A phenylalanine on a loop is the landmark of this site on adenosylcobinamide kinase/adenosylcobinamide-phosphate guanylyltransferase from Lachnospiraceae. An 88-residue helical minibinder starts out gathered around its ring. Structures and outcomes here are all computed: a prediction, not an assay, decides each comparison.

Target: MWLITGGAFQGKLNFALEKTGFSKEDIVDGEKCDIESIYQGKIINNFHTLIKRLIKDGKDPKEVTETVIKNNPDAIIIINEVGNGIVPIDALERQAREATGRCGTILAQNSKKVYRVLCGIGTCIKG

Starting binder: LEELLILVIRLLEYYSDDHHKAYRVVEKNIKRVEREAKNKRLVRRLKKYHEKAREVLKKGEDYDEVDAESLMDKIMAILMELLREAQQ

That phenylalanine is target F9. Residues not labelled as the target's are the binder's, and each round begins from the best design so far, the parent sequence.

### Round 1: Positions 27, 48, 58, 65

The substitutions are E to K at position 27, K to Y at 48, K to A at 58 and E to K at 65. Only E65 makes steady contact, pairing with target K32 beside the like-charged target D29.

With these changes, predicted binding comes out stronger, and all four carry forward. K65 forms a salt bridge with target D29, though it lies near target K32. This pairing may suit the site better, but no substitution is tested alone.

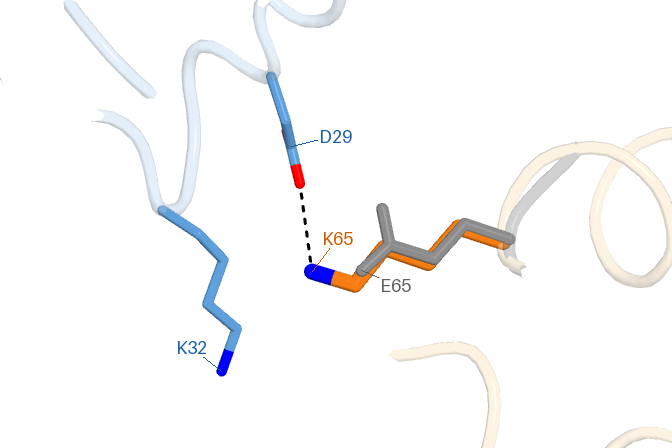
E to K at position 65 beside target D29 and K32, with the old side chain gray, the new orange and target residues blue. Each close-up shows one of several predicted models, with close polar atoms joined by dashes; the text goes by what most predictions agree on, which may be fewer bonds.

### Round 2: Positions 12, 13, 66, 76

Next come L to Y at position 12, E to R at 13, V to I at 66 and M to L at 76. L12 and M76 touch target F9, E13 target A8, and V66 target L13 and K24.

If you make these substitutions, predicted binding goes down sharply. The variant cannot be placed reliably, so contacts offer no explanation.

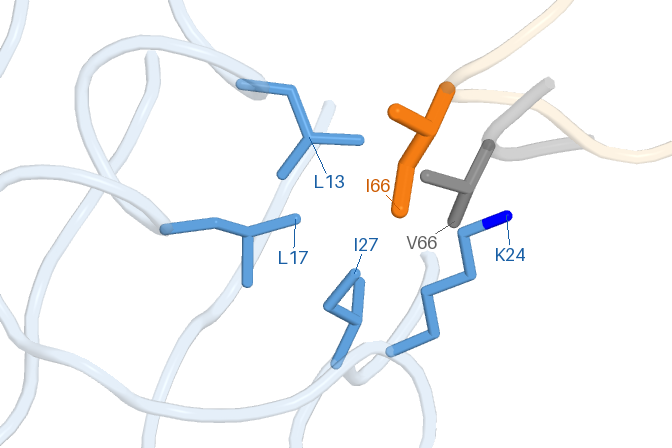
V to I at position 66, with target L13, L17, K24 and I27.

### Round 3: Position 17

D to P at position 17 replaces a loop residue that hydrogen-bonds to target H48 and T49.

Predicted affinity stands above that of the parent sequence, and the proline stays. It rests against target E31, N46 and T49. S70 gains a hydrogen bond to target N14, while H19 leaves target F9 and D67 loses its salt bridge to target K24. Proline may help by stiffening the loop and removing a negative charge near target E31.

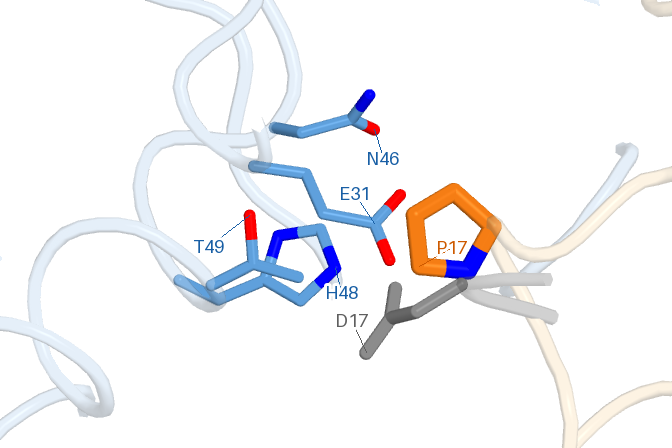
D to P at position 17, with target E31, N46, H48 and T49.

### Round 4: Positions 1, 20

L to G at position 1 comes with H to F at 20. Neither old residue consistently touches the target.

Applied to the parent sequence, the pair is predicted to favor binding and is kept. The new residues make no lasting contact either, leaving the gain unexplained.

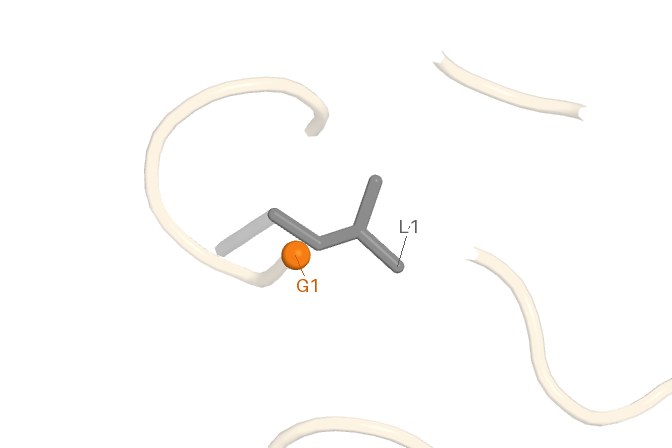
L to G at position 1, with no target residue near enough to draw.

### Round 5: Positions 12, 64, 65, 80

This round makes L to E at position 12, D to K at 64, K to R at 65 and M to E at 80. The old residues meet target F9, K24, D29 and C119, respectively.

Modelled binding comes out far weaker, with no dependable structure. Plausibly, acids suit the nonpolar contacts poorly and K64 repels target K24.

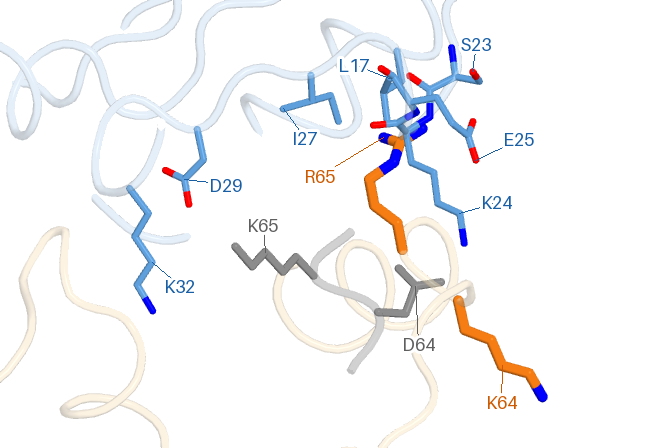
K to R at position 65 and D to K at 64, overlaid on the earlier pose, with target L17, S23, K24, E25, I27, D29 and K32.

### Round 6: Positions 13, 73

E to Q at position 13 accompanies D to S at 73. E13 touches target A8; D73 lies against target F9 and G11, hydrogen-bonding to the latter's backbone.

If you make both, predicted binding goes down. Q13 still touches target A8, and S73 hydrogen-bonds to the backbone of target F9 and G11. Since contacts persist, the loss of either negative charge may be responsible.

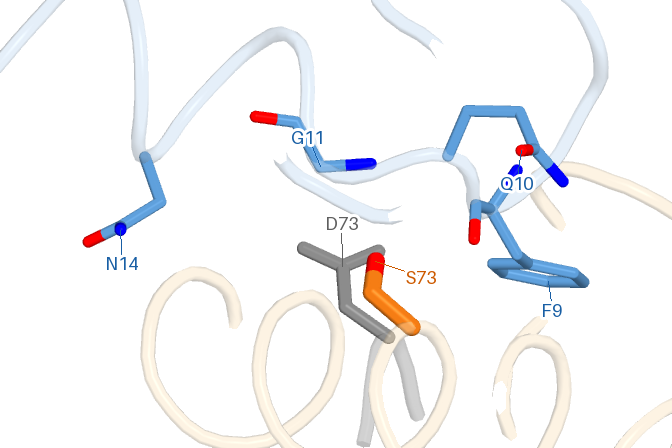
D to S at position 73, with target F9, Q10, G11 and N14.

### Round 7: Positions 13, 70

E to K at position 13 and S to P at 70 replace the partners of target A8 and N14.

Expected affinity stands far below that of the parent sequence, and the binder's placement is uncertain. Charge reversal could be the cause, as could proline distorting helix 4.

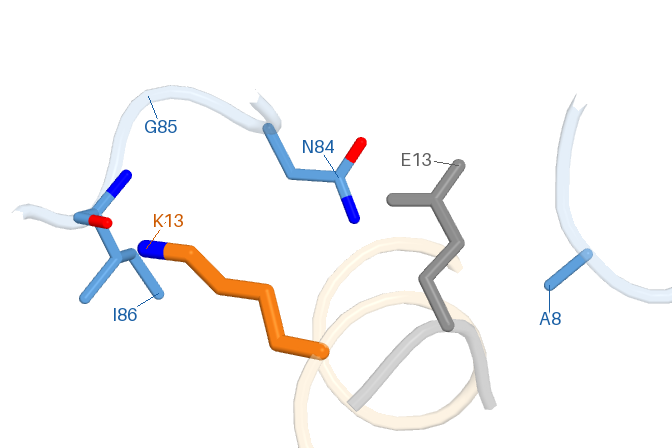
E to K at position 13, overlaid on the earlier pose, with target A8, N84, G85 and I86.

### Round 8: Position 13

E to D at position 13 shortens the side chain touching target A8 by one carbon.

Applied to the parent sequence, this strongly disfavors predicted binding. D13 still meets target A8. Elsewhere, H19 and D67 regain their original contacts and K65 nears target K32. Charge alone is evidently insufficient, and glutamate's reach probably matters.

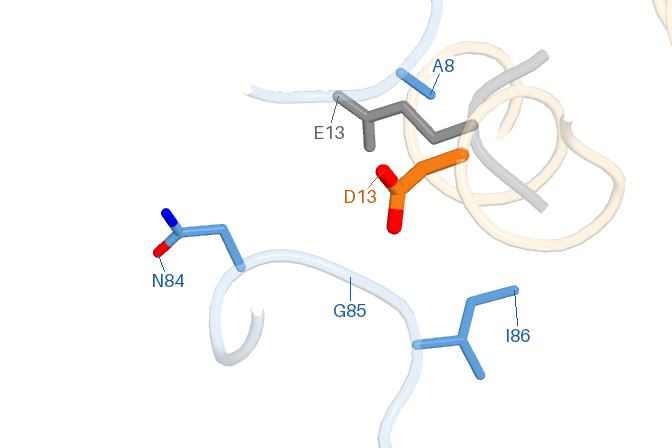
E to D at position 13, with target A8, N84, G85 and I86.

### Round 9: Positions 12, 64, 65, 69

Here we have L to F at position 12, D to Q at 64, K to L at 65 and E to Y at 69. L12 touches target F9, and E69 target F9 and L13; D64 and K65 pair with target K24 and D29.

Computed binding comes out much weaker. Both aromatics keep those contacts, and Y69 hydrogen-bonds to target N46. However, both salt bridges vanish, P17 loses target E31 and N46, and S70 loses target N14. These losses likely outweigh the added bond.

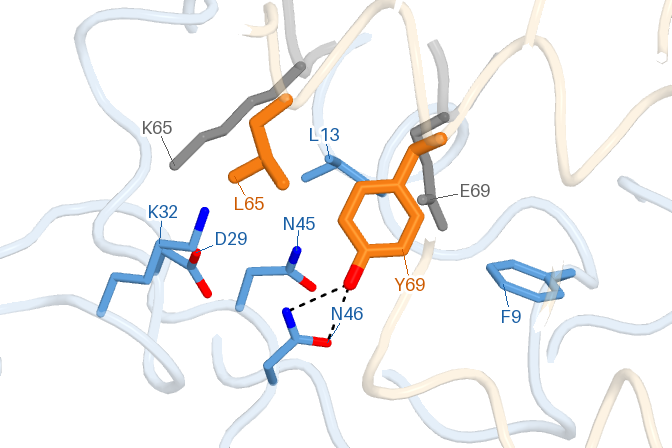
E to Y at position 69 and K to L at 65, with target F9, L13, D29, K32, N45 and N46.

### Round 10: Position 13

E to R at position 13 swaps the acid against target A8 for a long, positive side chain.

If you make this substitution, predicted binding drops steeply, and no clear pose emerges. Arginine's charge or bulk may be unsuitable here, which could also account for round 2.

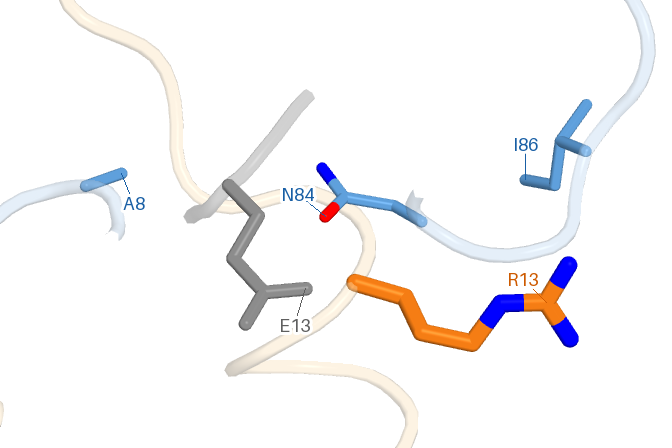
E to R at position 13, overlaid on the earlier pose, with target A8, N84 and I86.

### Round 11: Positions 12, 69

L to M at position 12 and E to I at 69 both alter neighbors of target F9.

Modelled affinity stands far below that of the parent sequence. M12 stays on the ring, but I69 keeps only target L13, and the hydrogen bonds from S70 and D73 disappear. The shorter, branched isoleucine may seat helix 4 differently, though its effect is not isolated.

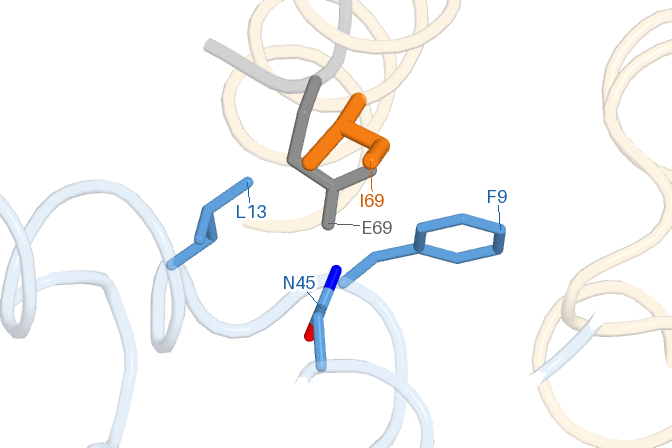
E to I at position 69, with target F9, L13 and N45.

### Round 12: Position 13

E to I at position 13 makes the partner of target A8 nonpolar.

This is predicted to disfavor binding heavily, and it yields no trustworthy complex. Alongside the aspartate and arginine results, it suggests that length and negative charge both count.

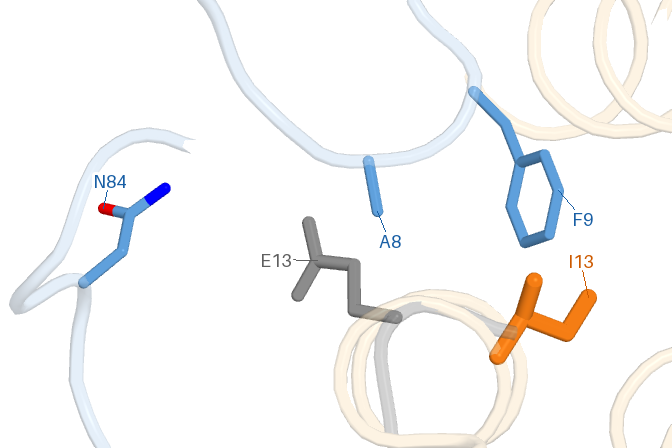
E to I at position 13, with target A8, F9 and N84.

### Round 13: Positions 12, 16, 70, 76

The substitutions are L to G at position 12, S to Q at 16, S to D at 70 and M to T at 76. S70 hydrogen-bonds to target N14, and the others surround target F9.

Predicted binding comes out far weaker, with the arrangement unresolved. Shrinking L12 and M76 plausibly strips nonpolar cover from the ring.

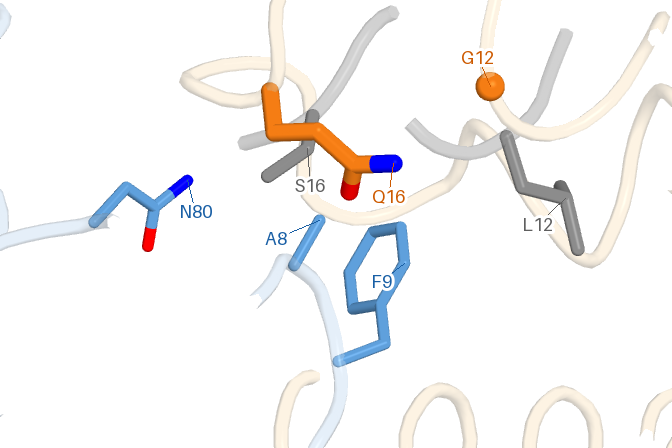
S to Q at position 16 and L to G at 12, overlaid on the earlier pose, with target A8, F9 and N80.

### Round 14: Positions 13, 66, 69, 70

E to D at position 13 joins V to Y at 66, E to N at 69 and S to D at 70. Together, the old residues touch target A8, F9, L13, N14 and K24.

If you make all four, computed binding falls sharply. Y66 spreads across target L13, K24 and I27, and D70 hydrogen-bonds to target N14, but N69 only grazes target F9 and L13, and D64 loses its salt bridge. Given round 8, D13 alone could explain the drop.

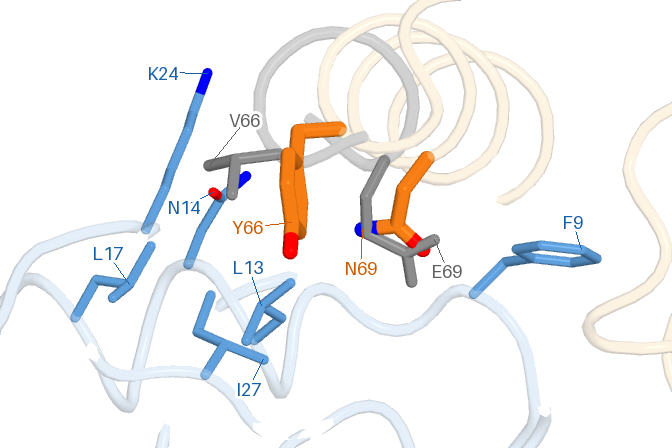
V to Y at position 66 and E to N at 69, with target F9, L13, N14, L17, K24 and I27.

### Round 15: Positions 17, 73

P to E at position 17 comes with D to A at 73. P17 rests on target E31, N46 and T49, and D73 on target F9 and G11.

Expected affinity stands far below that of the parent sequence. E17 merely brushes target E31, H48 and T49, while A73 keeps only target F9. Repulsion from target E31 and the lost backbone hydrogen bond may both contribute.

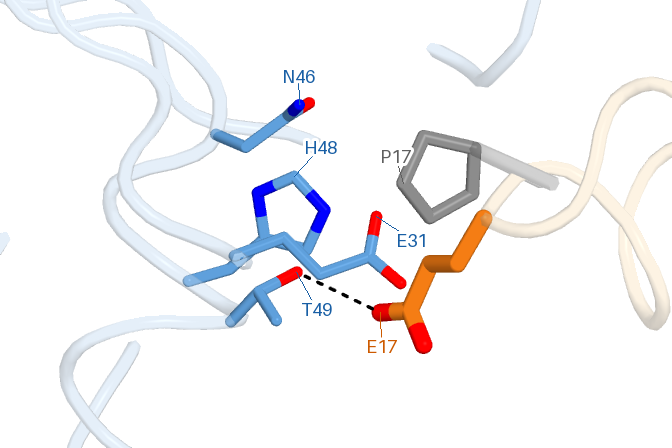
P to E at position 17, with target E31, N46, H48 and T49.

### Round 16: Position 12

L to I at position 12 moves the branch in a side chain touching target F9.

The substitution is predicted to be roughly binding-neutral, so the parent sequence keeps leucine. I12 still meets the ring, joined by H19. A similarly sized aliphatic residue apparently does the same job.

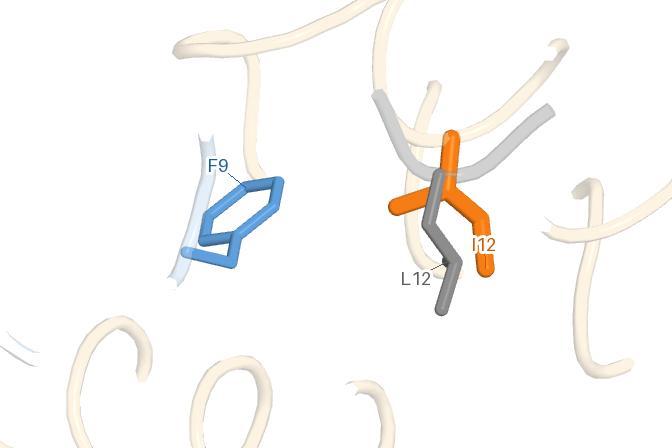
L to I at position 12, with target F9.

### Round 17: Positions 16, 69

S to E at position 16 and E to V at 69 change residues bordering target F9.

Modelled binding comes out far weaker, without a reliable pose. Glutamate may crowd the loop, or valine may fall short of the ring.

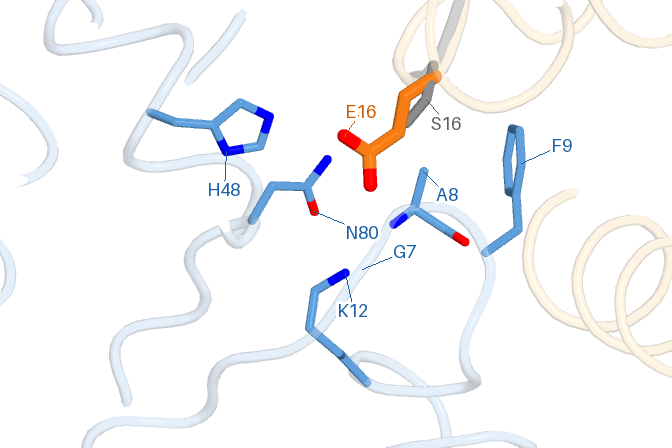
S to E at position 16, overlaid on the earlier pose, with target G7, A8, F9, K12, H48 and N80.

### What the predictions favor

The best design combines rounds 1, 3 and 4. Its interface is confidently modelled, and its predicted binding is far stronger than at the start.

Final binder: GEELLILVIRLLEYYSPDHFKAYRVVKKNIKRVEREAKNKRLVRRLKYYHEKAREVLAKGEDYDKVDAESLMDKIMAILMELLREAQQ

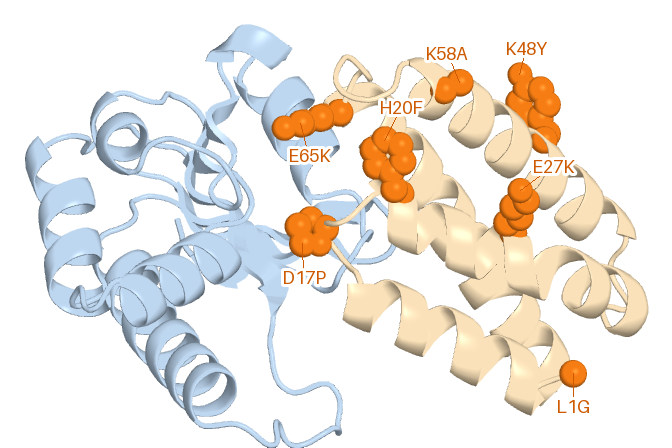
The final complex, with the target pale blue, the binder pale orange and side chains that differ from the start as orange spheres.

The predictions favor enclosing target F9 with L12, S16, A22, E69, M72, D73 and M76. Single substitutions give the firmest guidance: glutamate at 13 against target A8, proline at 17, and leucine or isoleucine at 12.

Grouped substitutions more tentatively support a small residue at 16, glutamate at 69, hydrogen bonds from S70 and D73, nonpolar methionines at 76 and 80, and complementary charges, with D64 facing target K24 and K65 facing target D29. Avoid shortening E13 or making it positive or nonpolar, and be wary of uncovering target F9 or trading salt bridges for extra bulk.